A tyrosine on a strand of the target, coenzyme PQQ synthesis protein D (PqqD) from Clostridia, was the landmark of this site, with a phenylalanine and a methionine next in line and a 94-residue minibinder laid across all three. Every structure and binding effect here came from a model, so none should be taken as an experimental result.

Target sequence: MIKREGRVKIKNMPNVTELAGEKVMVDFTHGKYFMLKGVGNDIWEMLEDEIEVDSIIERLLQEYEVEEEQCVGSTIKFLEQLEELEFIEGIV

Starting binder: NKSKEELKKRKKEIEERWEPAAKIIALFMSLVSSDDEGYPLPTFDNPEEMKEYLKEQMKKKGVSNDSDYYILDKIAAEMDELIEEYRKVEDKLN

Modelled complex:
Amino acid sequence: MIKREGRVKIKNMPNVTELAGEKVMVDFTHGKYFMLKGVGNDIWEMLEDEIEVDSIIERLLQEYEVEEEQCVGSTIKFLEQLEELEFIEGIV
Amino acid sequence: NKSKEELKKRKKEIEERWEPAAKIIALFMSLVSSDDEGYPLPTFDNPEEMKEYLKEQMKKKGVSNDSDYYILDKIAAEMDELIEEYRKVEDKLN
């Protein structure tokens, strides 16, 4: 479970295909895939190093005109999807 | 021996076929992504869900057409087949 007060890091690197700043990502081992556009792409690029979830949210609030509550909810939901796919893991 | 080497080669062939299909998907994403919305964050568990999302976005932007929908249908089906075959090859290697 991903919490705002926690940290995240990459666990398993998926196969990534990029064109024009968009990414299509696949985990061939588990037969799962997803695409990244816009904000999801930005978040993925922040995960190069272990990072606090609050730091991700702060950067997104600086970059996008979005209400904080929406940003927090959508970001945590996105990170939880990546965790379910085992691309990342949460650290307390 | 012969079986393991052939299976490893097949995995590489699948990855090579995946790349062009994924680039076509990324192209469709770029056609719909330059608009206004980085939120909510879209994610998908399979090519079918991704295909339906792209069709919906193209319709919303008024750029939908039958030729692009046909291409998306074909690409999503191919990606599903490649993922399924890859998993079967992995199972045989393990």

That tyrosine was target Y33. At the outset, the binder's first helix lay over target T17, L19, V24 and V26, its second covered Y33 and M35, and its third reached the loop around F28. A binder loop and short strand ran past target V39, S74 and F78. All swaps below were on the binder, each made on the working design, meaning the best one so far.

The first design combined Y39V and R87Y. Loop residue Y39 had rested against target V39, Y64, V66, C71 and S74, and R87, in the third helix, against H30 and G31. With both swaps, the binder was predicted to bind less readily. It could not be placed reliably on the target, so lost tyrosine packing was only a guess, and either swap could have been responsible. Neither was kept.

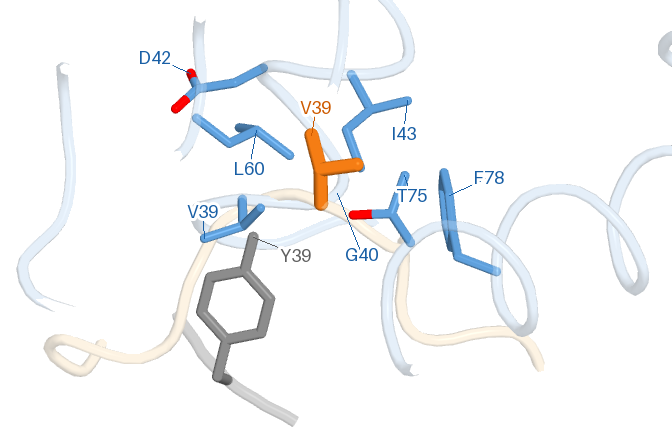
Y39V laid onto the earlier pose near target V39, I43 and F78, with the old side chain gray, the new one orange and target residues blue. Each close-up shows one of several predicted models, with close polar atoms joined by dashes; the text counts only contacts that most of the models share.

Next came A22E with R87K. A22, in the first helix, had sat against target T17 and V24, and R87 against H30 and G31. The predicted effect was unfavorable, and the pair was dropped. No dependable structure emerged, though a charged glutamate plausibly fitted poorly where a methyl group had met a valine.

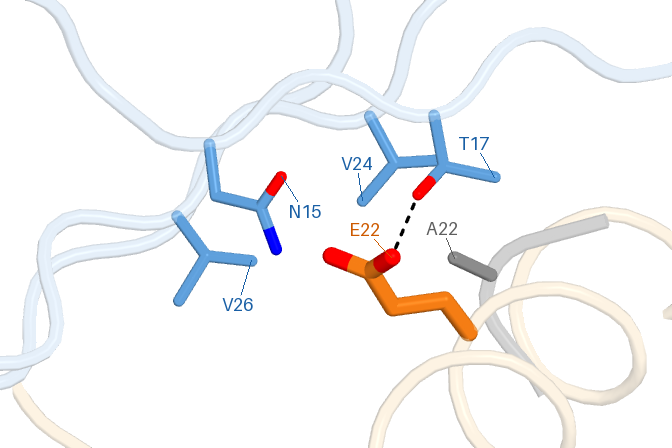
A22E beside target T17, V24 and V26.

E15Q removed the charge from a first-helix residue that only grazed target F28. What it did, basically, was leave predicted binding about as it was. The docking was uncertain and offered no explanation, and the starting binder remained the working design.

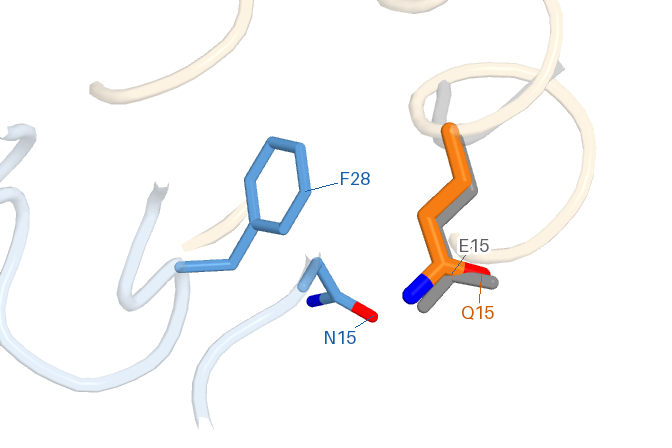
E15Q near target N15 and F28.

A22P and E37Q then changed the alanine facing target T17 and V24 and a loop glutamate with no regular partner. The binder ended up binding worse in the model, so both were discarded. Its placement was unclear, but proline lacks the backbone NH that a helix relies on and may have distorted the first helix.

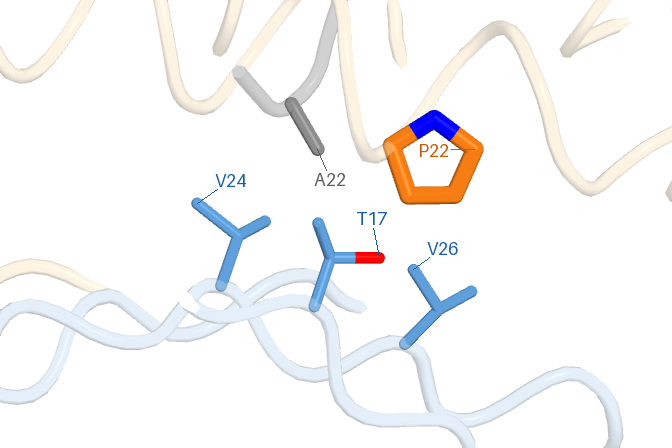
A22P facing target T17, V24 and V26.

N46L replaced a loop asparagine that had brushed target Y33. Predicted binding showed a regression from the working design, and the asparagine stayed. There were no trustworthy contacts to say why.

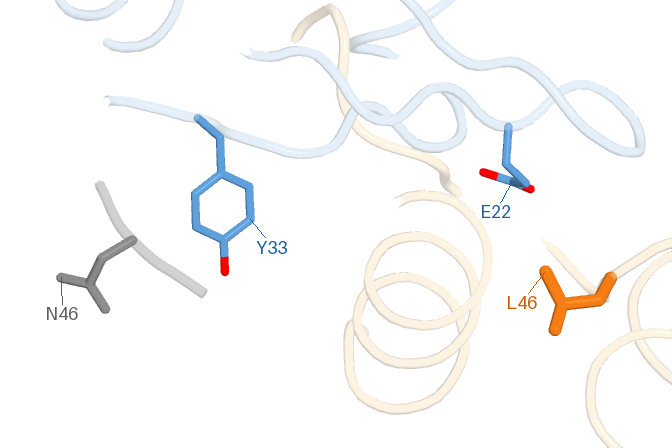
N46L laid onto the earlier pose, with target E22 and Y33.

Another design paired P40E with I83V. P40, in the short strand, had made glancing contact with target S74, and I83, in the third helix, had leaned on V26 and G31. The binder was now predicted to bind far more readily, and this became the working design. V83 sat against target F28 and Y33, while E40 lightly touched M35, K37 and F78. Binder G38 gained a backbone hydrogen bond with target V39, binder L27 reached target L19, and binder M29 traded target K37 for K23. Removing proline may have freed the strand to settle along the target, or the smaller valine may have reseated the helix. Neither swap was tested alone.

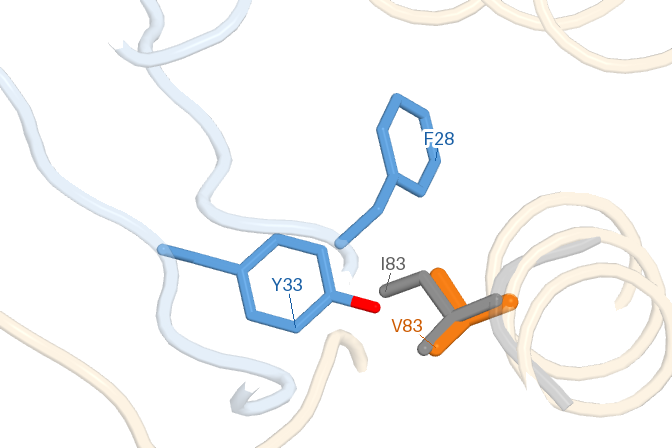
I83V against target F28 and Y33, with the old binder laid onto the new pose.

D36E lengthened an acidic loop residue that had no lasting contact with the target. Its computed effect on binding was essentially null, and it was not kept. The glutamate found no partner either, which probably explained the indifference, although binder Y53 lost its hydrogen bond to target K37.

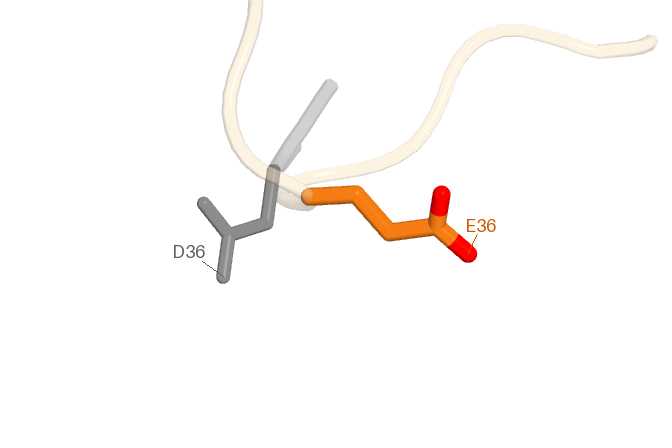
D36E, with no target residue close enough to be drawn.

W18F shrank a first-helix aromatic that had covered target V26, F28 and Y33. Basically, it boosted predicted binding, and it was carried forward. F18 met the same three residues. In the third helix, M79 now touched target Y33, and R87 lay against H30 and hydrogen-bonded to the backbone of T29. Binder E19 let go of target T17, and binder Y53 lost its hydrogen bond to K37. The smaller ring perhaps covered the hydrophobic patch while leaving the third helix more room.

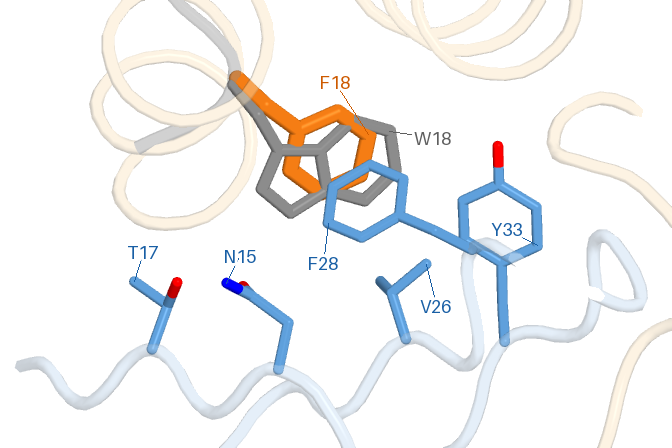
W18F over target V26, F28 and Y33.

As for D80E, at a third-helix position that skimmed target Y33, the binder ended up with about the same modelled affinity. E80 likewise only skimmed the tyrosine, so the extra methylene apparently added nothing. The working design kept D80.

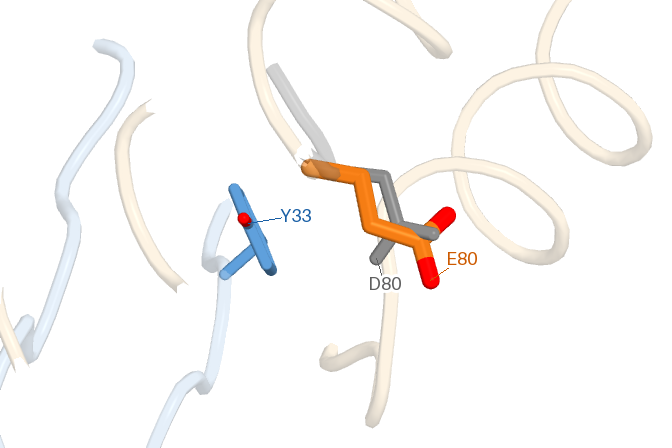
D80E next to target Y33.

L41K put a charge on the strand, where leucine had been in loose contact with target F34, M35, L36, F78, Q81, L82 and L85. In predicted binding, this was a large regression from the working design, and it was rejected. K41 lay along target F34 through K37, with a backbone hydrogen bond to Q81, but no longer reached F78, L82 or L85. That greasy pocket between the target's strand and helix likely offered little to offset the cost of taking a charge out of water.

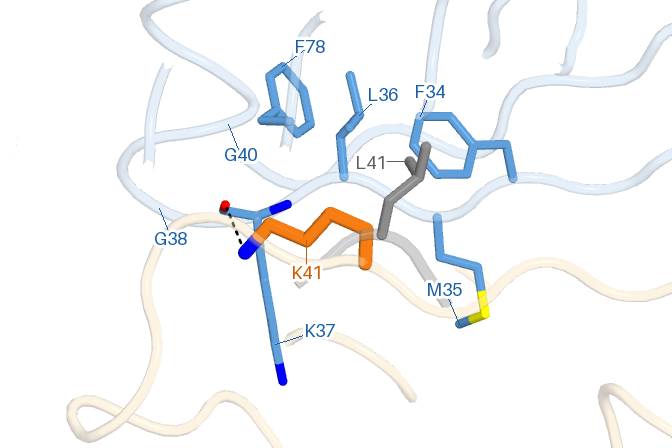
L41K among target F34, M35, L36, K37 and F78.

P42L changed the next strand residue, which had touched target M35 and shared a backbone hydrogen bond with it. The binder was expected to bind much as before, so the working design stood. L42 kept both contacts and added target K37, while binder E40 paired its backbone with K37 and binder L41 settled on F34. The contacts did not explain why these additions brought no clear gain.

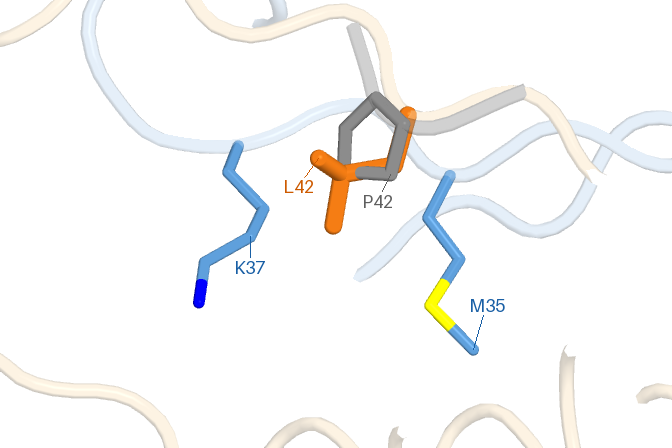
P42L alongside target M35 and K37.

P42L was then combined with Y39P. In the working design, Y39 lay against target V39, I43, S74, T75 and F78 and hydrogen-bonded to T75, while P42 sat on M35. The predicted effect on binding was favorable, and both swaps were adopted. P39 kept all the tyrosine's partners except T75, and L42 again covered M35 and K37. Binder E40 gained side-chain contact and a backbone hydrogen bond with target K37, though binder G38 lost its bond to V39. Since P42L alone had been neutral, Y39P seemed to make the difference, by itself or together with the leucine. Its rigid ring may have steadied the loop leading into the strand.

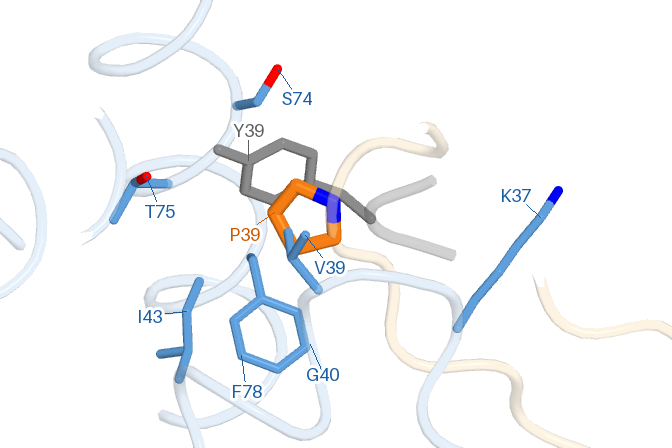
Y39P near target V39, I43, S74, T75 and F78.

L41F and F44H both altered the strand. L41 had nestled against target F34, Q81, L82 and L85, and F44 had covered Y33 and M35 while pairing its backbone with Y33. What the pair did was sharply reduce predicted binding, and it was dropped. F41 touched more of the pocket, adding target L36, F78 and F87, while H44 kept the backbone bond and M35 but stopped packing against Y33. Binder A22, R87 and E90 also lost some packing. The phenyl ring may have been too bulky, or histidine too polar a cover for Y33, and the two could not be separated.

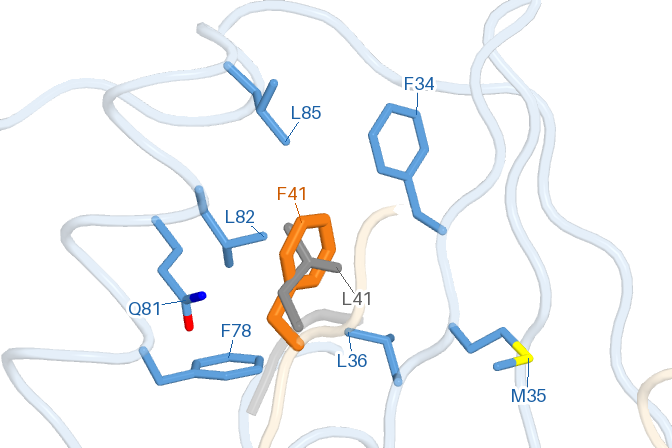
L41F surrounded by target F34, L36, F78, Q81, L82 and L85.

E37K reversed the charge of a loop residue whose backbone by now hydrogen-bonded with that of target V39. The binder ended up with weaker predicted binding, and E37 stayed. K37 only brushed V39, and binder L41 gained target L36 but lost L85 and its bond to Q81. A disturbed loop may have shifted the adjoining strand.

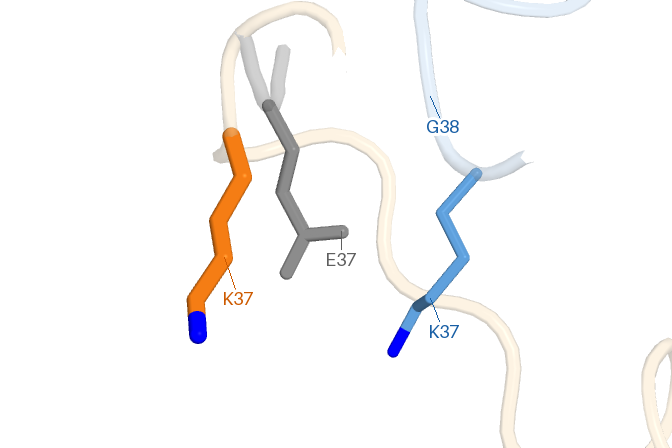
Binder swap E37K near target K37 and G38.

P39M put a flexible side chain where proline had met target V39, I43, S74 and F78. Computed binding regressed from the working design, which kept its proline. M39 held those contacts and added T75, and binder G38 regained its backbone bond to V39. However, binder E40 stopped packing against target K37, and L41 lost its bond to Q81. Loop shape therefore seemed to matter more here than reach.

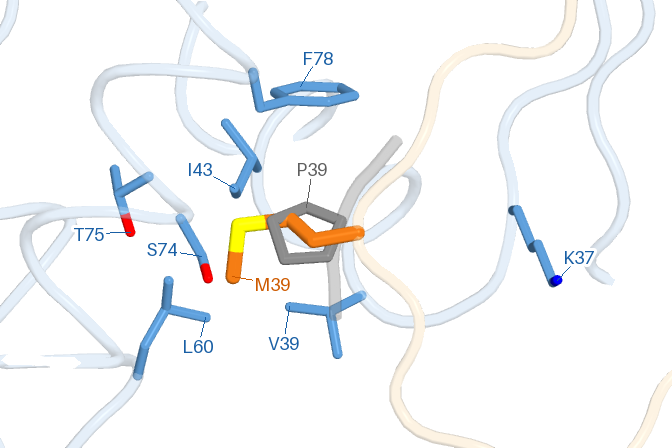
P39M against target V39, I43, S74, T75 and F78.

E37F came together with D80P. E37 had supplied the backbone bond to target V39, and D80 had sat at the fringe of Y33. The binder was predicted to bind less readily, and neither swap was kept. F37 spread over target V39, L60, Y64, V66 and C71, but the backbone bond was gone, as were hydrogen bonds from binder S33 to target E22 and from binder M79 to target Y33. Either the altered loop or a proline inside the third helix could have outweighed the new packing.

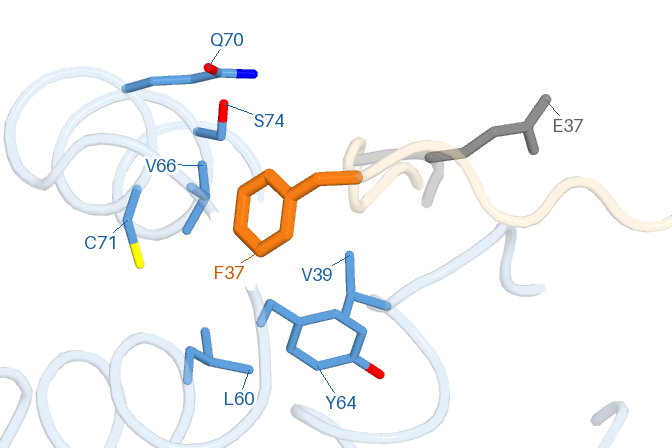
E37F beside target V39, L60, Y64, V66 and C71.

The best design overall carried W18F, Y39P, P40E, P42L and I83V. It was predicted to bind far better than the starting binder, and its interface was modelled with confidence.

Final binder: NKSKEELKKRKKEIEERFEPAAKIIALFMSLVSSDDEGPELLTFDNPEEMKEYLKEQMKKKGVSNDSDYYILDKIAAEMDELVEEYRKVEDKLN

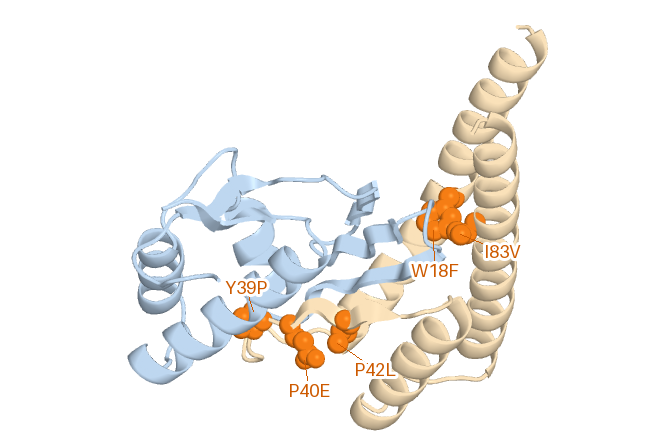
The whole final complex, with the target pale blue, the binder pale orange and the side chains that differ from the start as orange spheres.

The predictions favored a binder that ran its backbone along the target's strand, with binder residues 44, 42, 40 and 37 hydrogen-bonded to target Y33, M35, K37 and V39, respectively. Along that stretch, the best design had a rigid proline at 39, a glutamate at 40 forming a salt bridge with target K37, a leucine at 41 in the pocket by F34, L82 and L85, and a leucine at 42 and phenylalanine at 44 covering M35 and Y33. On the helices, the favored set was moderately sized and hydrophobic, with F18 and V83 against target F28 and Y33, plus a small A22 against V24. At the rim, binder R87 and E90 hydrogen-bonded to target T29.

The predictions argued against lysine at binder position 41 above all, and also against lysine at 37, methionine at 39 and leucine at 46. Prolines at helix positions 22 and 80, a charge at 22, and phenylalanine at 41 with histidine at 44 also looked worth avoiding, though that evidence came only from paired swaps. A side chain that touched more of the target did not reliably improve predicted binding.